Designing a nanobody against a thiol:disulfide interchange protein

This site on a gammaproteobacterial thiol:disulfide interchange protein mixes hydrophobic side chains with glutamines, arginines and exposed loop backbone. A binder must cover the greasy surface while compensating polar groups for the water they lose.

Target sequence: MRRSGLLLALAAGTMAAPVHAGPAEEARIRASLQQAVPQAKVQAVRETPMPGVYEVELPTGMVYASADGRFVIQGELLQLDGKQVTNLTEKASASKRVAVMKTIKRQDEIVFPARGKAKAVLTVFTDIDCGYCRKLHQEVPELNRLGVEVRYLAYPRDLPRAGATGGTGGRMGQIWCNANREQALTLAKQGKSFPAARKNCTAPIAEQFALGQRMGVTGTPAVFNEQGEQLGGYMPAAKLAQALGLN

Starting nanobody: QVQLVESGGGLVQAGGSLRLSCAASGRTFSLHATGWFRQAPGKEREFVAAIIRSGSYTYYADSVKGRFTISRDNAKNTVYLQMNSLKPEDTAVYYCAASRRILLLDQPGGYDYWGQGTQVTVSS

The predicted pose of the binder on its target:
């Protein structure tokens, strides 16, 4: 209060720190991991708000290391600030997912637009034979009414076994190559036949499945907001709108 | 929590192929990395391949790189090891294993759940 004066010495202390750890801490952490866990290919080392704890990005996920590199924790880092809880691990993961989402070509998505101007966008990895994917699709008209645009990408869960032209992936390719993709997708999710695909069309099913893997998708439906946060699997339209801040 | 059963082993001539399956039970399998290990008679269990839970990153032992491919189908709770260009040195009992860890996936100590094994025999 009265000594909040503050001030300018404090202003120097409030400058945003670099995201990356200093060279000495990064070098120690890389060296220790390289020696003890040679398969752990460190991609980045970043400071965290927790003093002496550094976020280490691996191809396999995030871990946290001490400044000397001698201790490693696998888990989530939660920041508590009064009533606010921030999952710093998920925030870092969401930022990586946004970068992946920026590589999506709009023409490769099947889009169900919001009524009027969209207030929010959901990106959904879907499998036409998944029960919860079909249930979520029944919510899309209400989502659209609430101002939510829904963008579908293919994630045929059997692709590693059946390939991009077999099984579910083959059928989803017919949908992505349909003259009316929204209709074909809806009919397929209802278990109904749909019109024949256009000739001389190659659908990006394997590419979209691989993109889902890069997004960390392990099951369907996988629902992401524009900030790259996963909103869980299935939930009703009202719950999704609430998670998007629209209620 | 996770139970693992390997299948697909058998006898094959050198140069041939086999596909191993690791079928999992348990509702959390999609949250686990999976590894394949092998053990020949009189030798220690050695790493073969691993795949993270999303399938986007894989590891291979140098001795199998280019010949073996690991993949997963989370809808079927199954992980596969496609083994091509098999050699007599590939003869072993093959085990699948599962872990929630993201480190030590090339070591047996990184895994909490193990299958019972399937025999692979490669004749010359």
């Amino acid at each position: 209060m009265r000594r909040s004066g503050l001030l300018l010495a404090l202003a120097a202390g409030t400058m945003a720190a670099p995201v990356h750890a200093g060279p000495a801490e990064e070098a120690r952490i890389r060296a220790s991991l390289q020696q003890a866990v040679p398969q752990a290919k460190v991609q980045a080392v970043r400071e965290t708000p927790m003093p002496g704890v550094y976020e280490v990005e691996l191809p396999t996920g995030m871990v946290y290391a001490s400044a000397d590199g001698r201790f490693v924790i696998q888990g989530e880092l939660l920041q508590l600030d009064g009533k606010q809880v921030t999952n710093l691990t998920e925030k870092a993961s969401a930022s990586k997912r946004v970068a992946v989402m920026k590589t999506i070509k709009r023409q490769d998505e099947i889009v169900f637009p919001a009524r009027g101007k969209a207030k929010a966008v959901l990106t959904v990895f879907t499998d036409i034979d998944c029960g919860y994917c079909r249930k979520l699709h029944q919510e899309v008209p209400e989502l659209n009414r609430l101002g939510v645009e829904v963008r579908y990408l293919a994630y045929p869960r059997d692709l590693p076994r059946a390939g991009a032209t077999g099984g579910t992936g083959g059928r989803m390719g017919q949908i992505w190559c349909n003259a009316n993709r929204e209709q074909a997708l809806t009919l397929a999710k209802q278990g109904k036949s749909f019109p024949a695909a256009r000739k001389n069309c190659t659908a990006p099913i394997a590419e979209q499945f691989a993109l889902g893997q890069r997004m960390g998708v392990t099951g369907t439906p996988a629902v992401f907001n524009e900030q790259g946060e996963q909103l869980g699997g299935y939930m009703p339209a009202a719950k999704l709108a609430q998670a998007l801040g629209l209620n | 929590q996770v139970q693992l059963v390997e299948s697909g082993g058998g006898l094959v001539q050198a140069g041939g192929s086999l596909r191993l399956s690791c079928a999992a039970s348990g509702r959390t399998f999609s949250l686990h990395a999976t590894g394949w290990f092998r053990q020949a008679p009189g030798k220690e269990r050695e790493f073969v391949a691993a795949i993270i839970r999303s399938g986007s990153y894989t590891y291979y032992a140098d001795s199998v790189k280019g010949r073996f491919t690991i993949s997963r189908d989370n809808a079927k709770n199954t992980v596969y090891l496609q083994m091509n260009s098999l050699k007599p040195e590939d003869t072993a009992v093959y085990y699948c294993a599962a872990s929630r860890r993201i480190l030590l996936l090339d070591q047996p100590g990184g895994y909490d759940y193990w299958g019972q094994g399937t025999q692979v025999t490669v004749s010359s």

All structures and outcomes here are computed, and none has been tested in the laboratory. Each candidate is compared with the reference, the best design so far, initially the starting nanobody.

1. With arginine in place of Ser54 in CDR2 and leucine in place of Ile102 in CDR3, predicted binding is weaker. In the reference, Ser54 hydrogen-bonds with target Gln213, while Ile102 lies along target Thr60 to Val63 and bonds through its backbone to target Thr60 and Gln74. The candidate has no reliable pose, and neither substitution can be blamed alone.

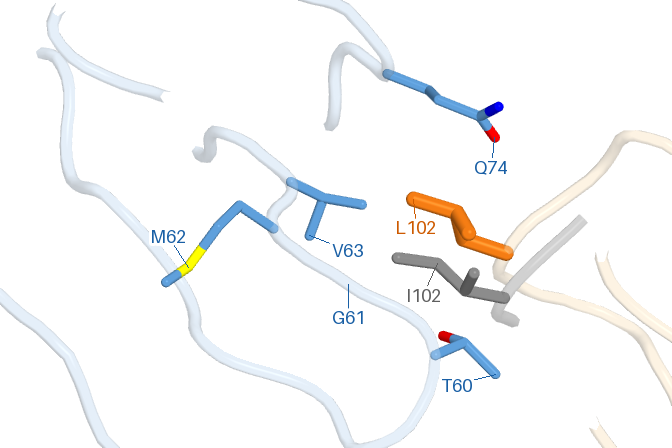
Leucine (orange) in place of Ile102 (gray), with target Thr60 to Val63 and Gln74 in blue. Here and below, any dashes link polar atoms that lie close in one sampled model; the text counts only contacts that most of the models share.

2. Phenylalanine in place of Leu104 in CDR3 reduces predicted binding. The leucine rests against target Val37. A rigid aromatic ring may fit there less well, although the new complex is too uncertain to show this.

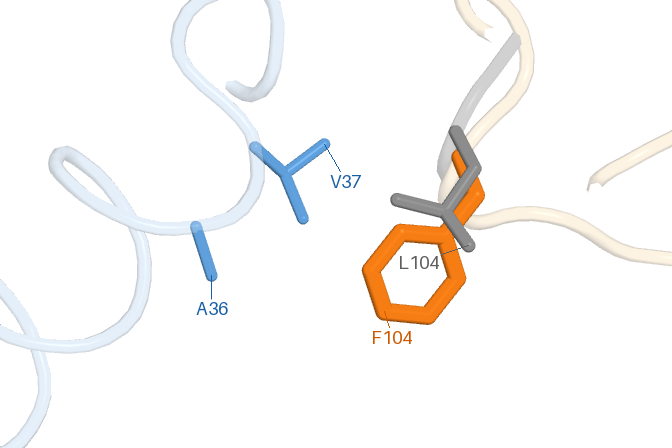
Phenylalanine in place of Leu104, beside target Ala36 and Val37.

3. Glycine in place of Ser54 makes predicted binding weaker. Serine sits against target Gln213 and Gly216, offering its hydroxyl to the backbone of the former. No dependable pose emerges, but glycine lacks that hydroxyl and may also loosen the loop.

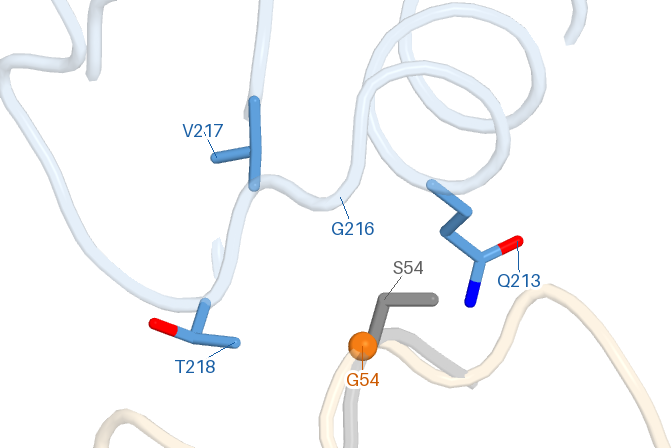
Glycine in place of Ser54, near target Gln213 and Gly216 to Thr218.

4. With leucine in place of Ile52 in CDR2 and tryptophan in place of Leu104, predicted binding is much weaker. The original residues touch target Thr60 and Val37, respectively, and their replacements cannot be placed reliably. An aromatic ring may again be unwelcome at 104, but its effect is not isolated.

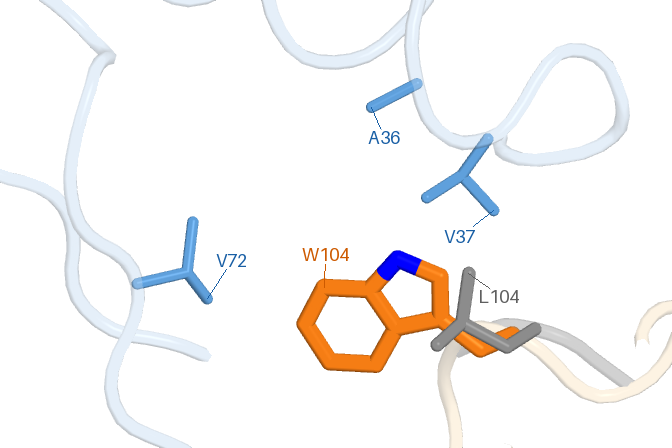
Tryptophan in place of Leu104, with target Ala36, Val37 and Val72.

5. Arginine in place of Leu103 and proline in place of Leu105, both in CDR3, greatly reduce predicted binding. Leu103 nestles against target Leu58 and Val63, whereas Leu105 only grazes target Thr60. Burying a charge and restricting the backbone are both plausible costs, though there is no trustworthy pose to confirm either.

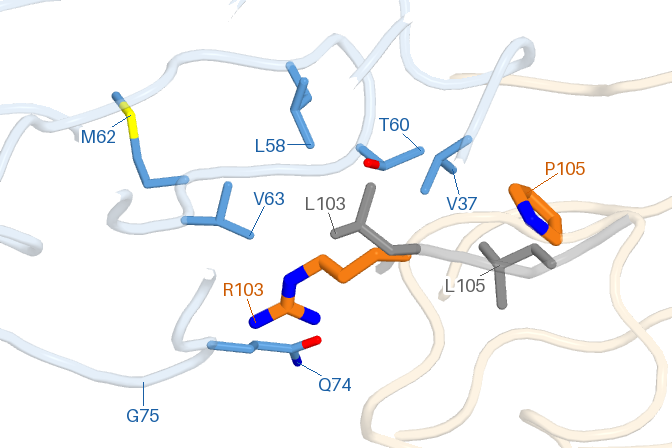
Arginine in place of Leu103 and proline in place of Leu105, overlaid on the reference pose near target Val37, Leu58, Thr60 and Val63.

6. Serine in place of Arg101 in CDR3 leaves predicted binding essentially unchanged. Either residue merely brushes target Gln74, suggesting that the long, charged side chain contributes little. The starting nanobody remains the reference.

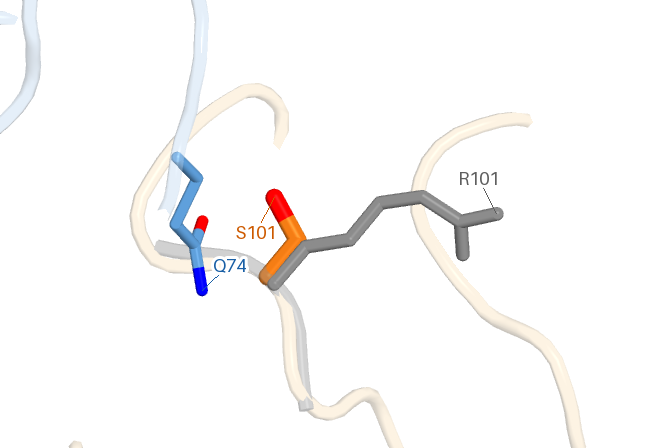
Serine in place of Arg101, beside target Gln74.

7. With asparagine in place of Ile52, predicted binding is stronger, and this candidate becomes the reference. Isoleucine presses on target Thr60, while asparagine only skims it and neighboring Pro59. Binder Tyr59 also leaves Thr60, and binder Lys76 meets target Arg161. These contacts do not readily explain the gain.

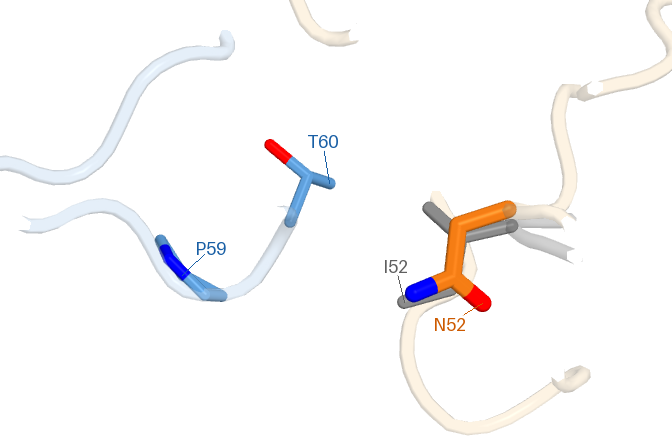
Asparagine in place of Ile52, near target Pro59 and Thr60.

8. Leucine in place of Asn52 and valine in place of Ser54 make predicted binding much weaker. The candidate cannot be positioned with confidence. Leucine replaces the newly favored asparagine near target Thr60, and valine has no hydroxyl for the backbone of target Gln213, so either could contribute.

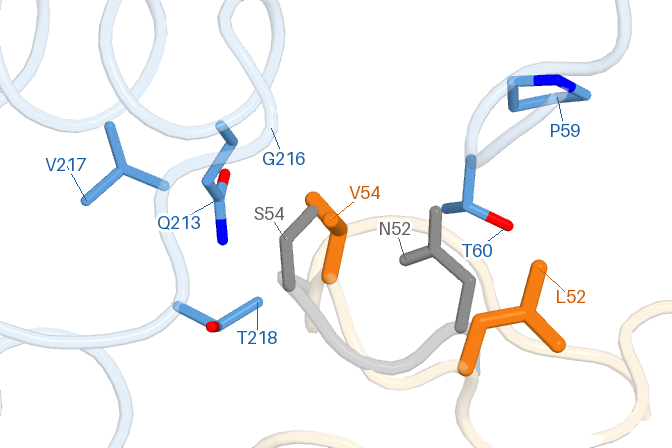
Leucine in place of Asn52 and valine in place of Ser54, with target Pro59, Thr60, Gln213 and Gly216.

9. With valine in place of Tyr57 in CDR2 and threonine in place of Asp106 in CDR3, predicted binding is improved, and both are carried forward. Valine keeps the packing against target Pro59 and Thr60 but gives up tyrosine's hydrogen bond to the backbone of target Gln39. Threonine hydrogen-bonds to that glutamine, which aspartate only touches. The new bond may help, but the two effects cannot be separated.

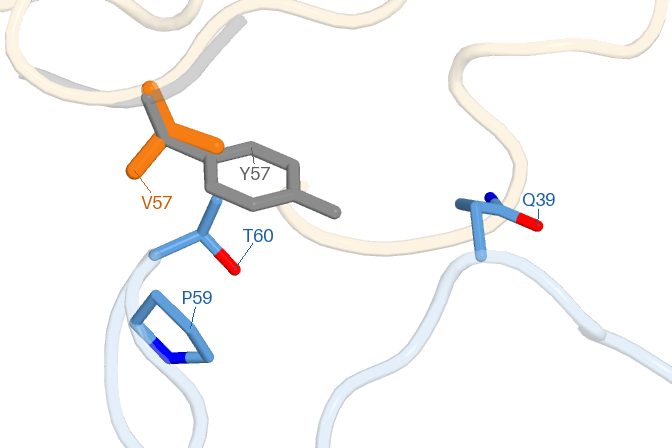
Valine in place of Tyr57, with target Gln39, Pro59 and Thr60.

10. Glutamine in place of Arg53 in CDR2 and tyrosine in place of Leu105 sharply reduce predicted binding. Glutamine retains contact with target Thr218, and tyrosine reaches target Val37, whereas leucine grazes target Gln39. Other contacts appear too, but binder Ser54 loses its bond to the backbone of target Gln213, and binder Val57 leaves target Pro59. Disturbing CDR2 may outweigh the additions.

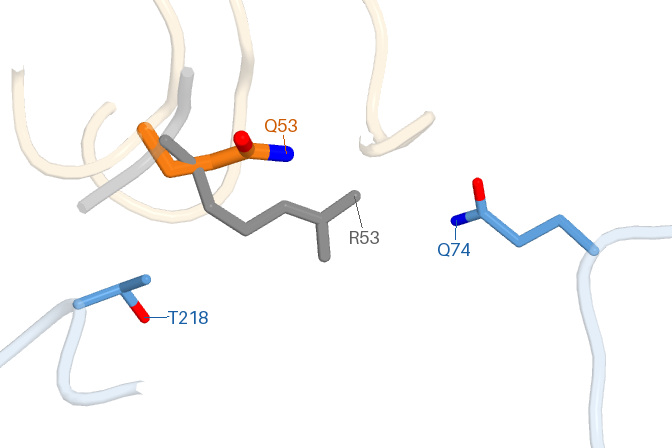
Glutamine in place of Arg53, with target Gln74 and Thr218.

11. Serine in place of Phe29 in CDR1 and serine in place of Arg101 give stronger predicted binding, and both enter the reference. Position 29 has no persistent target contact before or after, and 101 still brushes target Gln74. Binder Leu103 trades target Val63 for Leu33 and Val37, while some framework contacts disappear. Since serine at 101 is neutral in candidate 6, an indirect effect from position 29 is plausible, though the background differs.

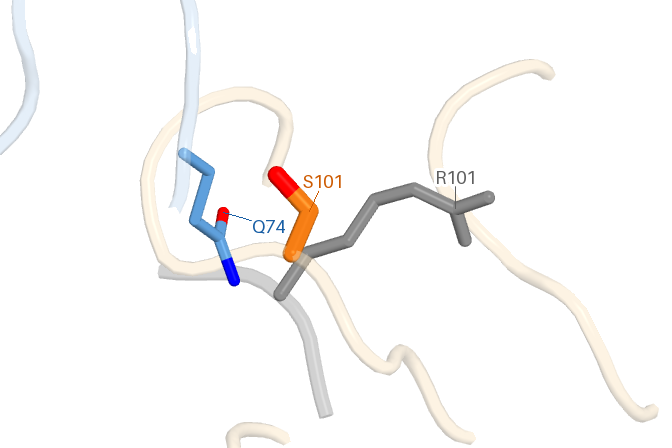
Serine in place of Arg101, next to target Gln74.

12. With arginine in place of Ser56 and glycine in place of Tyr59, both in CDR2, predicted binding is far weaker. Arginine touches target Gln213 and Arg214 as serine does, but glycine largely loses tyrosine's contact with target Gln39. The pose shifts, and binder Ser54 loses its packing and its bond to the target backbone. Charge repulsion or the missing ring could be responsible.

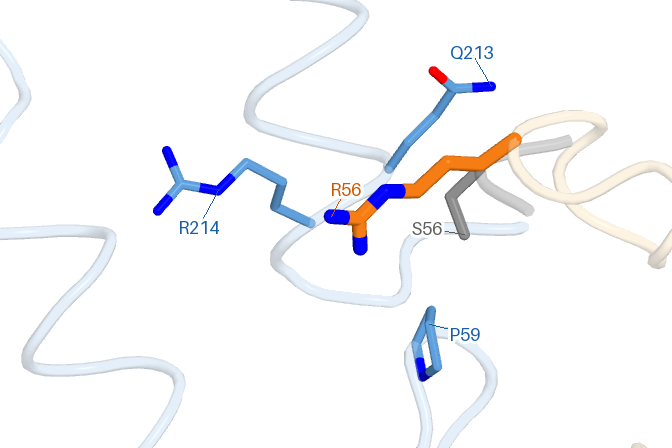
Arginine in place of Ser56, with target Pro59, Gln213 and Arg214.

13. Histidine in place of Ser54 and glycine in place of Tyr59 greatly reduce predicted binding. Histidine lies against target Gln213, Gly216 and Thr218 without serine's hydrogen bonds, and glycine scarcely reaches target Gln39. Both losses may matter, and glycine at 59 is never tested alone.

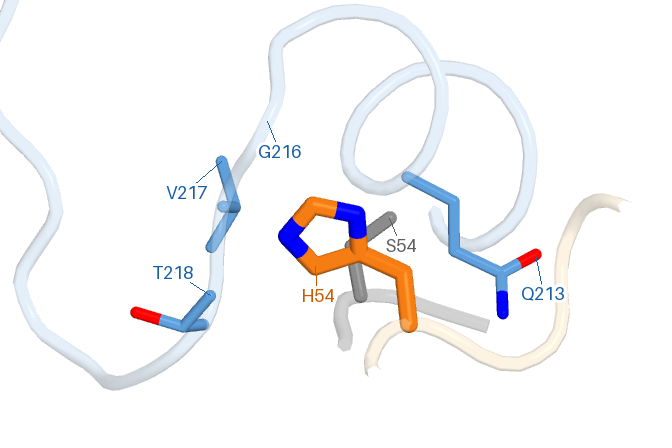
Histidine in place of Ser54, near target Gln213 and Gly216 to Thr218.

14. With alanine in place of Leu105, predicted binding is much weaker. Leucine only skims target Thr60, and alanine target Gln39, so direct contact explains little. However, binder Leu103 leaves target Leu33, and binder Gln107 loses its hydrogen bond to the backbone of target Ala36. Leu105 may therefore support the shape of CDR3.

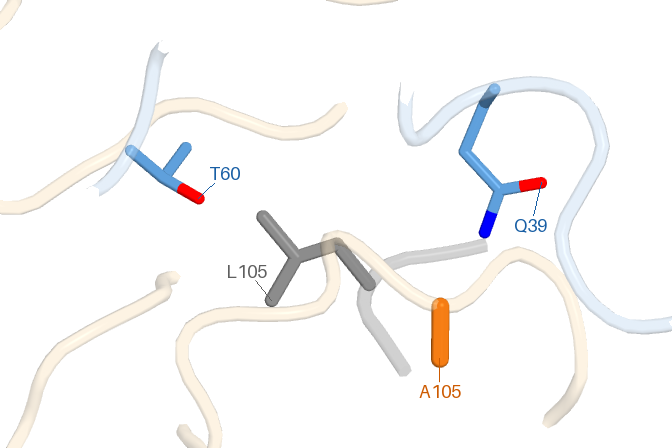
Alanine in place of Leu105, with target Gln39 and Thr60.

The best design is candidate 11, whose predicted binding is much stronger than the starting nanobody's. It carries Ser29, Asn52, Val57, Ser101 and Thr106, and its interface is modelled with confidence.

Final sequence: QVQLVESGGGLVQAGGSLRLSCAASGRTSSLHATGWFRQAPGKEREFVAAINRSGSVTYYADSVKGRFTISRDNAKNTVYLQMNSLKPEDTAVYYCAASRSILLLTQPGGYDYWGQGTQVTVSS

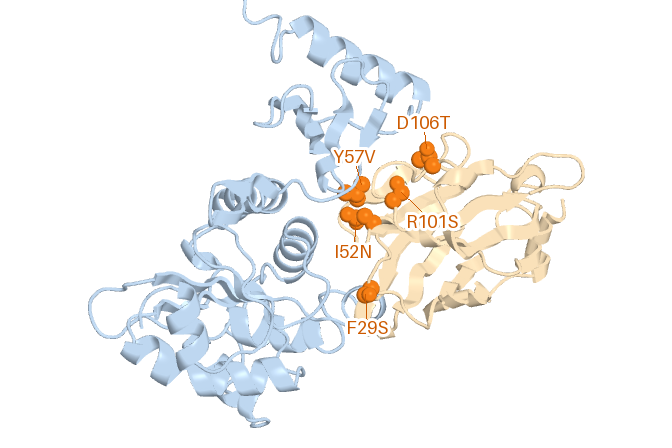
The final complex, with the target pale blue, the binder pale orange and the substituted side chains as orange spheres.

The predictions favor a binder with aliphatic side chains in CDR3: Ile102 along target Thr60 to Val63, Leu103 against target Leu33 and Val37, and Leu104 against that same valine. In CDR2 they favor a small hydroxyl-bearing residue, Ser54, bonded to target Gln213. Asparagine is preferred at 52, and Val57 and Thr106 are favored as a pair, with Thr106 and Tyr59 both meeting target Gln39.

The predictions argue against glycine at 54, phenylalanine at 104 and trimming Leu105 to alanine, however slight its contact looks. Larger residues at 54, a charge at 103 and removal of the ring at 59 also appear best avoided, though that evidence comes only from paired substitutions.